# An antibody Fv against the acidic face of a Bacillaceae monooxygenase

A surface rich in glutamate is difficult to bind, because each buried carboxylate gives up water and needs a polar partner in return. The site studied here, on an antibiotic biosynthesis monooxygenase from Bacillaceae, posed this problem with three consecutive glutamates, set among arginines, histidines and a few nonpolar side chains.

Target sequence: MIYITAYMNVKREYRDTFLEKVKELIERSNEEEGNYSYRLYEEVDQSNQFVMLEQWRDQHAIDLHNQSEHFQTFFDFAKKILNEPLTIKRFINDDD

Starting Fv: VH: EVQLVQSGAEVKKPGASVKVSCKASGYTFTSNFMHWVRQAPGQGLEWMGRIKINSGRTNYAQKFQGRVTMTRDTSISTAYMELSRLRSDDTAVYYCAREFFRYWGQGTLVTVSS VL: QSVLTQPPSVSEAPRQRVTISCSGSSSNTGRIVVHWYQQLPGKAPKLLIYYNDQRPAGVSDRFSGSKSGTSASLAISGLQSEDEADYYCAAYYLKTGRWVFGGGTKLTVL

The two are predicted to dock like this:
């Protein structure tokens, strides 16, 4: 199992647009066969500090996600509205 | 070891419903989809639908929309498939499967006859 | 309605090689991922190949998968009598959230 955390510091003026557009990403990503979980969280008392917590079966599942229309459409949008580049951390857990 | 154990064979009359169970063991039940596939005698495999166990969200094949309901009970690691308004051409072996159909239940024969 | 087309049957002599094709409509197959299953008589299907060409642990290297354009192929080399089975391809269609199985191919080893 692969865990991903993707941190997004969203520009204040794009908050509402971000939340609207991320809804499609979350819904479509949770429908991917290799996805176990895809959830967006916001830091309490730090508005516009978001993290996407993701659980994927394996790297092939992540590769298919990265090639998907819903990911690429959102990623192209996100590049324009973040205060800083995405911070992505990857953790592999062997759950045998 | 991953195991999917299904409920026993059933005989039904046309117009009835059937509910097949699939009890999972040997893995984290809530981290996966459960799929249902049927196979009529002498015929190929037919995907019926799937349920995402953690959310309960379902996707059904168009052919079965309106007749199939897939549910789960996470407290007993069991998935269910219910098919309503049965007809004779619903006679088939019904399988549960997971992980790109890597793991399969033993199959449940449902016979629909008058 | 999405369809995966397989030949209904193939046959080949022992120790030879056989290829089983799986094709969808031209609009759907160029970007989908194909998996392959063996079904022995009276048994549940068994995964042979996933993600076009990946072989799970315990599957003989006599089985291989490939994809070219709109078509996917399962190849079985060194044919043995125990390879007589039905073979299915399957694909997941992300736009619809649905899986489709091919119609199946009966392999006879003569």
């Amino acid at each position: 199992m692969i865990y991903i955390t993707a941190y997004m510091n969203v520009k204040r003026e794009y908050r509402d647009t971000f939340l609207e557009k991320v809804k499609e990403l979350i819904e479509r990503s949770n429908e991917e066969e290799g996805n176990y979980s895809y959830r967006l969280y916001e830091e309490v008392d730090q508005s516009n500090q978001f993290v996407m917590l993701e659980q994927w079966r394996d790297q092939h599942a992540i590769d298919l996600h990265n090639q998907s229309e819903h990911f690429q459409t959102f990623f192209d949008f996100a590049k324009k509205i973040l205060n800083e580049p995405l911070t992505i951390k990857r953790f592999i857990n062997d759950d045998d | 070891e991953v195991q999917l154990v299904q409920s026993g064979a059933e005989v039904k009359k046309p117009g009835a419903s059937v509910k097949v169970s699939c009890k999972a063991s040997g893995y984290t039940f809530t981290s996966n989809f459960m799929h249902w596939v049927r196979q009529a005698p002498g015929q190929g495999l037919e995907w019926m639908g799937r349920i995402k166990i953690n959310s309960g969200r379902t996707n059904y094949a168009q052919k079965f929309q309106g007749r199939v309901t897939m549910t789960r009970d996470t407290s007993i690691s069991t998935a269910y498939m219910e098919l309503s308004r049965l007809r004779s051409d619903d006679t088939a072996v019904y399988y549960c499967a997971r992980e790109f159909f890597r793991y399969w239940g033993q199959g449940t024969l449902v016979t629909v006859s008058s | 309605q999405s369809v995966l087309t397989q030949p209904p049957s193939v046959s080949e002599a022992p120790r030879q090689r056989v290829t089983i094709s799986c094709s969808g409509s031209s609009s759907n197959t160029g970007r989908i991922v194909v998996h392959w299953y063996q079904q022995l008589p009276g048994k549940a299907p068994k995964l042979l190949i996933y993600y076009n060409d990946q072989r799970p642990a315990g599957v003989s290297d006599r089985f291989s998968g490939s994809k070219s354009g709109t078509s996917a192929s399962l190849a079985i080399s060194g044919l043995q009598s125990e390879d007589e089975a039905d073979y299915y391809c399957a694909a997941y269609y992300l736009k619809t959230g649905r899986w489709v199985f091919g119609g199946g191919t009966k392999l006879t080893v003569l």

All structures and effects on binding were computed from predictions of the interface, and none was measured. Binder residues carry the prefix H: or L: for the heavy or light chain and are numbered sequentially along each; target residues have no prefix.

In the starting model, H:H35, H:R50 and L:W99 converged on E33, while H:R57 paired with E31. On one flank, H:S31 and H:N32 lay against Y36, and H:E99 formed a salt bridge with R57. On the other, L:Y51 covered the helical residues H60 and L64.

## The light-chain loops and the target helices

Under H:S31N/L:G97F, predicted binding to the target was better. The glycine in CDR-L3 had made no lasting contact, whereas the phenylalanine rested on R28 and E31, and H:N31 lay against Y36 as the serine had. H:R50 also gained a salt bridge to E31, although L:Q54 drew back from H60. A ring covering the aliphatic stems of charged residues could explain the gain, but the mutations were not separated. Both were carried forward in what became the current lead.

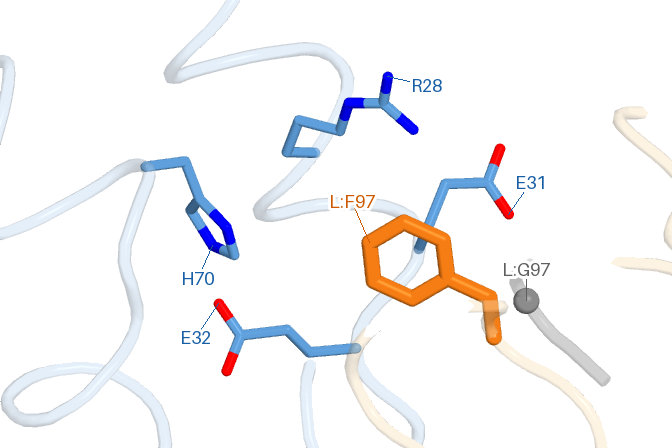
L:G97F beside R28, E31, E32 and H70, with the old side chain gray, the new one orange and target residues blue. The close-ups each come from a single predicted structure, whose polar contacts are dashed; a bond that most other predictions lack is treated as absent in the text.

Introduced into the current lead, H:R57K/L:Y51P/L:Y92R gave a predicted affinity that was severely compromised. H:R57 had paired with E31, L:Y92 had hydrogen-bonded to the E31 backbone, and L:Y51 had engaged D58 and H60. The variant could not be placed reliably on the target, so its contacts were unknown. Removing two aromatic rings and constraining CDR-L2 with proline may both have contributed.

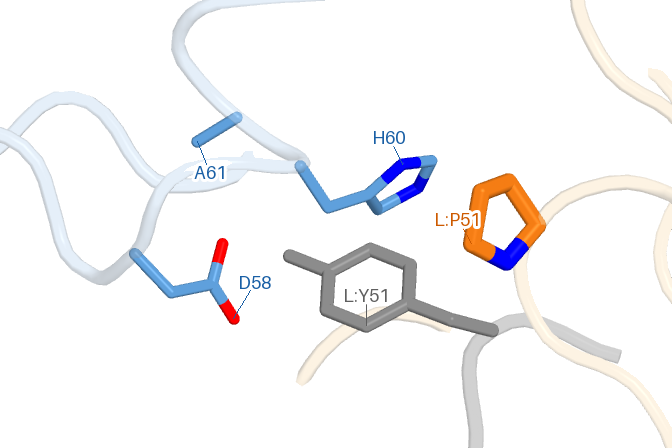
L:Y51P with target residues D58, H60 and A61.

The modelled interface after H:N31A/L:Y51F was plausibly far less stable. Alanine still touched Y36 and phenylalanine still met H60, but the hydrogen bond and packing between L:Y51 and D58 disappeared. This suggested a role for the tyrosine hydroxyl, although a cost from shortening H:N31 could not be excluded.

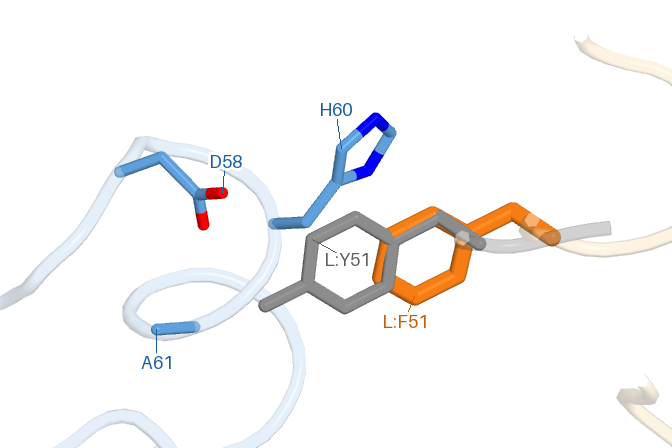
L:Y51F near target residues D58, H60 and A61.

Under H:E99Q/L:Y51A/L:L94W, binding was predicted to be much worse. The mutations neutralized the salt-bridge partner of R57, removed the ring beside D58 and H60, and put a bulky indole where leucine had fitted against E32 and S68. No dependable bound arrangement emerged, leaving the share of each change unresolved.

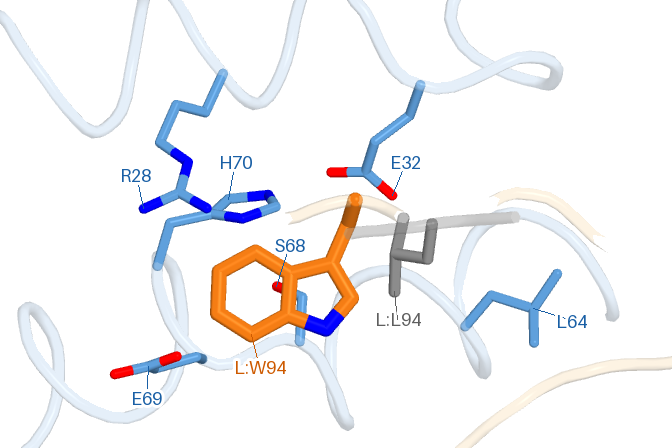
L:L94W among target residues R28, E32, L64, S68, E69 and H70.

H:N32L/L:Y51F/L:Y92W likewise gave a greatly reduced computed affinity. In the current lead, H:N32 lay against Y36, and the two tyrosines hydrogen-bonded to D58 and the E31 backbone. All three replacements were more hydrophobic, which may have suited this polar surface poorly, but the complex was too uncertain to reveal new contacts.

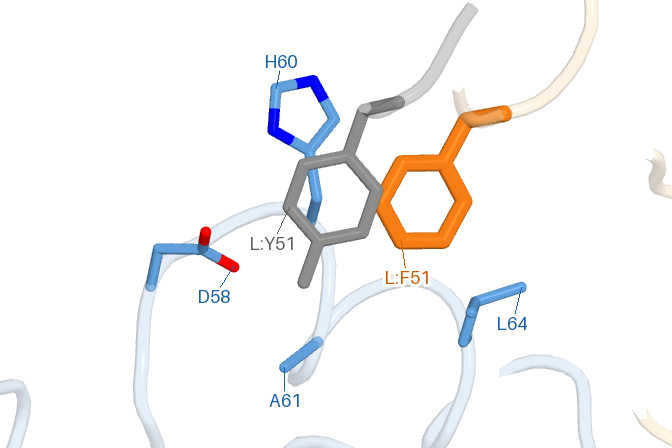
L:Y51F with target residues D58, H60, A61 and L64.

## Around the glutamate cluster

After H:R57Y/L:W99R, the predicted interface was far less stable. The first mutation removed a positive partner of E31, and the second removed an indole that both covered E33 and hydrogen-bonded to it. Arginine might seem a natural match for glutamate, but it may have been unable to reproduce the ring's packing. Without a trustworthy model of the complex, this remained conjecture.

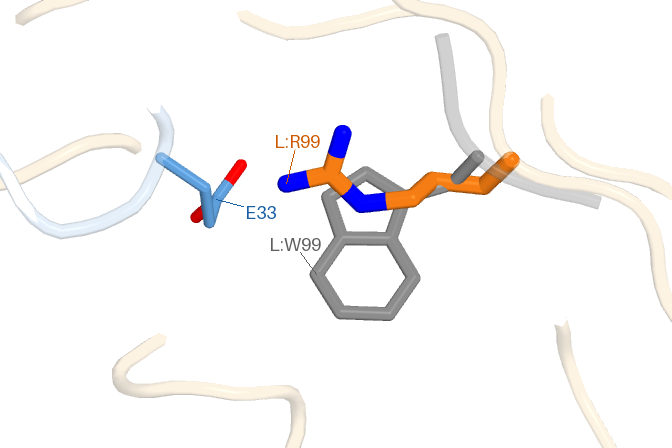
L:W99R beside target E33, with the variant laid onto the earlier design's pose.

Under L:R31K/L:Y92T, predicted binding was essentially unaffected. Lysine grazed Q67 much as arginine had, while threonine gave up the tyrosine's bond to the E31 backbone and its packing on E33. The H:R50 bridge to E31 and the L:L94 contact with E32 also lapsed. New packing of H:H35 on E33 and L:Q54 on H60 may have compensated. The current lead was retained.

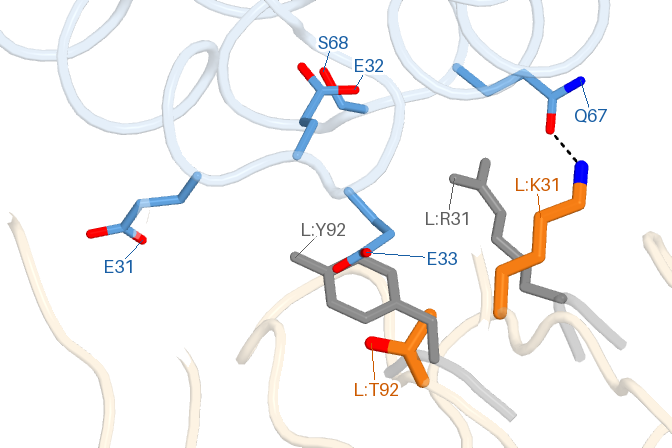
L:Y92T and L:R31K with target residues E31, E32, E33, Q67 and S68.

Introduced together, H:R50T/L:Q54K roughly conserved the computed affinity and were not adopted. Neither new side chain held a contact, although H:R50 had formed salt bridges with both E31 and E33. H:F33 shifted from E33 toward G34, N35 and Y36, while the H:H35 bond to E33 and the H:E99 bridge to R57 were lost. The contacts did not readily explain such tolerance, though salt bridges often repay little more than their cost in desolvation.

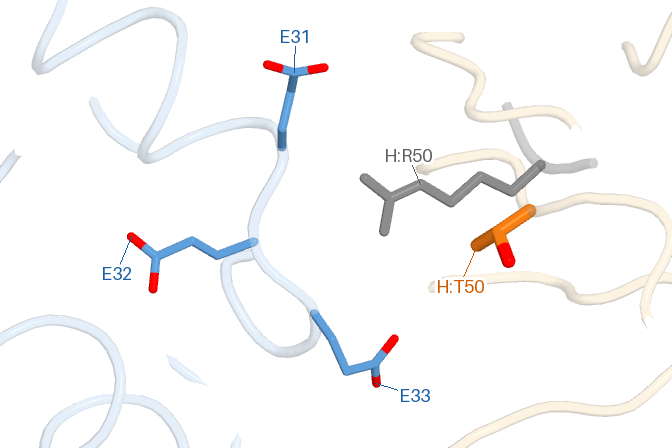
H:R50T facing target residues E31, E32 and E33.

The modelled interface after H:R50D/L:Y51L was plausibly less stable. Aspartate put a negative charge near E33, where arginine had supplied a positive one, and leucine kept the H60 contact but lost D58. Since neutral threonine had been tolerated in place of H:R50, repulsion, loss of the tyrosine or both seemed likelier causes than the missing arginine itself.

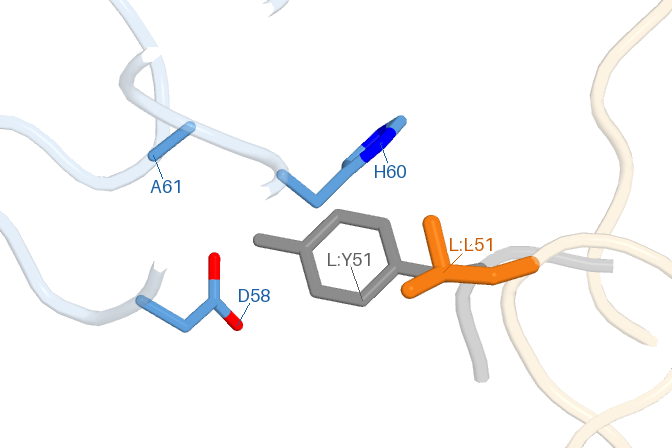
L:Y51L beside target residues D58, H60 and A61.

## The surface spanning E33, Y36 and R57

Under H:T28N/H:E99G/L:W99Y, expected binding was about the same, and the current lead stayed in place. Neither H:T28 nor its replacement engaged the target, glycine surrendered the salt bridge to R57, and tyrosine reproduced the tryptophan's hydrogen bond and packing at E33. L:Y51 exchanged D58 for L64, while L:Q54 gained a hydrogen bond to H60. The D58 bond therefore appeared dispensable here, and was probably not the whole value of L:Y51.

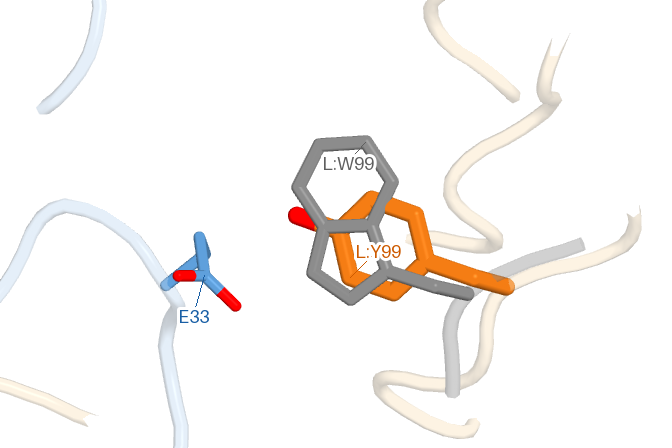
L:W99Y next to target E33.

Introduced into the binder, H:N32E/L:W99Y gave an improved predicted affinity. Where asparagine had only rested on Y36, glutamate added a hydrogen bond to it and a salt bridge to R57, replacing the bridge from H:E99. The unfavorable approach of H:R102 to R57 disappeared, and H:R57 gained a bridge to E27. L:Y99 again preserved the E33 contacts, making the glutamate the likelier contributor, though it was never tested alone. Both mutations entered the current lead.

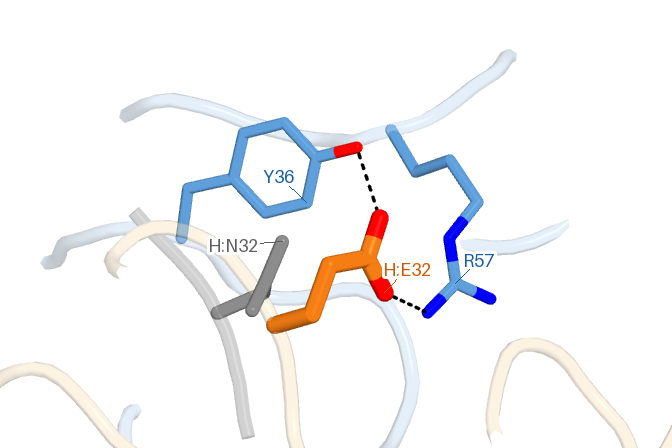
H:N32E with target residues Y36 and R57.

The computed interface after H:N54S/H:F100N/L:Q54E was plausibly more stable, and all three mutations were kept. The contacts offered no clear reason. Serine lost the hydrogen bond to the Y36 backbone, asparagine only brushed E33 and R57 where phenylalanine had packed, and H:E32 now sat near the like charge of E33. L:E54 lay against H60 as glutamine had. A carboxylate may suit that histidine, but its effect was not isolated.

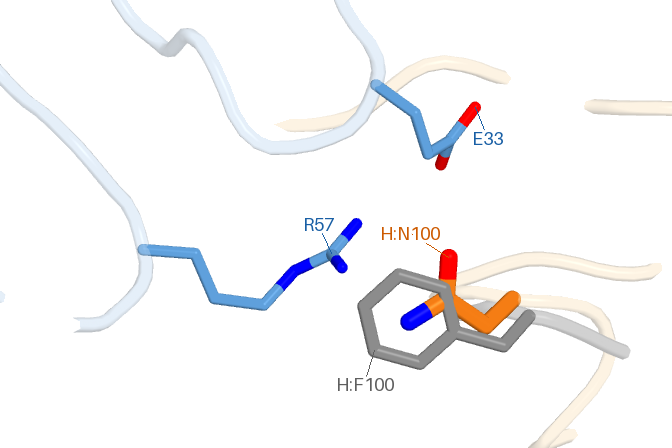
H:F100N with target residues E33 and R57.

## The rim around E31 and R28

Under H:F33H/L:R31K, predicted binding was little changed, and the variant was set aside. Phenylalanine had spanned E31, E32 and E33; histidine packed only on E31 but added a hydrogen bond to the E32 backbone. Lysine lost the bond that L:R31 now made to the Q67 backbone, while L:Y92 and L:L94 gained packing on L64 and Q67, respectively. Gains and losses apparently balanced.

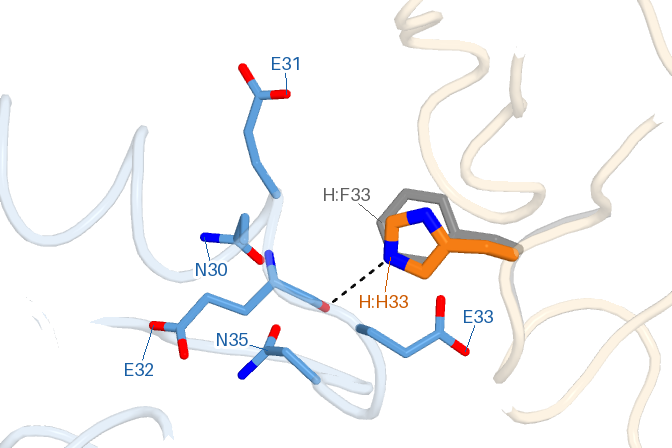
H:F33H among target residues N30, E31, E32, E33 and N35.

The combination H:F33H/H:E99G compromised the computed affinity. Histidine made the same exchange as before, but glycine kept only a marginal contact with R57, against which H:E99 had packed. Each mutation had been tolerated in another setting. Removing the H:E99 side chain may have cost more once the neighboring H:F100 ring was gone, or when H:F33 was also replaced.

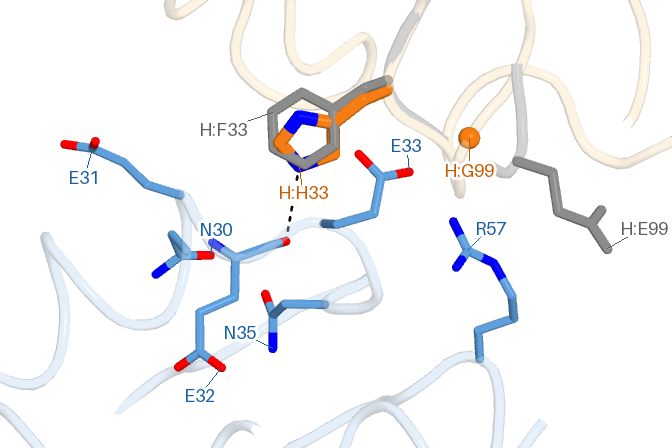
H:F33H and H:E99G with target residues N30, E31, E32, E33, N35 and R57.

After H:N59R/L:F97Q, the modelled interface was plausibly less stable. H:N59 had hydrogen-bonded to E31, whereas arginine brought a positive charge close to R28. Glutamine hydrogen-bonded to the side chain and backbone of R28 and still touched E31, but lacked the phenylalanine's broad packing across R28, E31, E32 and H70. The new bonds apparently did not offset the repulsion, the reduced packing or both.

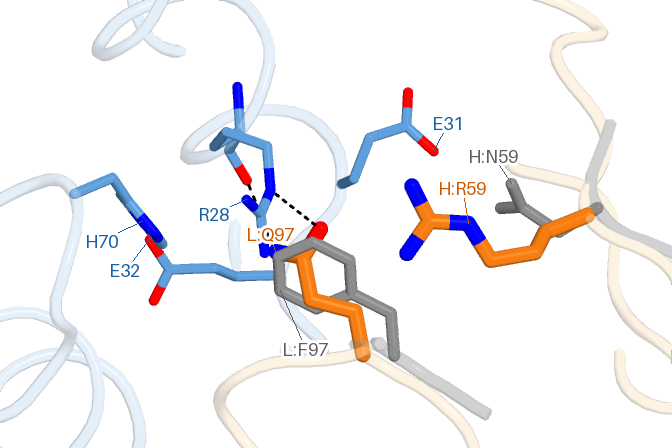
L:F97Q and H:N59R with target residues R28, E31, E32 and H70.

## The interface as a whole

The best design carried H:S31N/H:N32E/H:N54S/H:F100N/L:Q54E/L:G97F/L:W99Y. Its interface was modelled with confidence, and its predicted binding was far better than that of the starting Fv.

Final Fv: VH: EVQLVQSGAEVKKPGASVKVSCKASGYTFTNEFMHWVRQAPGQGLEWMGRIKISSGRTNYAQKFQGRVTMTRDTSISTAYMELSRLRSDDTAVYYCARENFRYWGQGTLVTVSS VL: QSVLTQPPSVSEAPRQRVTISCSGSSSNTGRIVVHWYQQLPGKAPKLLIYYNDERPAGVSDRFSGSKSGTSASLAISGLQSEDEADYYCAAYYLKTFRYVFGGGTKLTVL

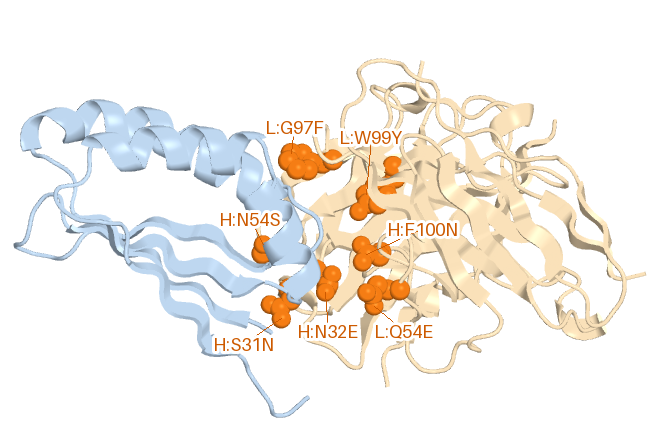
The whole final complex, with the target pale blue, the binder pale orange and side chains that differ from the start as orange spheres.

The predictions favored a binder that met the glutamate cluster with aromatic rings and hydrogen-bond donors. L:F97 spread over R28, E31, E32 and H70, H:F33 lay along the glutamates, and L:Y99, like the tryptophan before it, covered and bonded to E33. H:H35, H:K52 and H:N59 supplied further polar partners. On the flanks, the favored arrangement had an acid, H:E32, linking Y36 and R57, and a tyrosine, L:Y51, over H60 and L64.

Every variant that replaced L:Y51 was predicted to bind less well, although each also carried other mutations. With the same caveat, the predictions disfavored an acid in place of H:R50, arginine in place of H:N59 or L:W99, and glutamine in place of L:F97. Individual salt bridges could be lost at little computed cost, so the preferred course was to preserve these aromatic contacts and to check the neighbors of any added charge.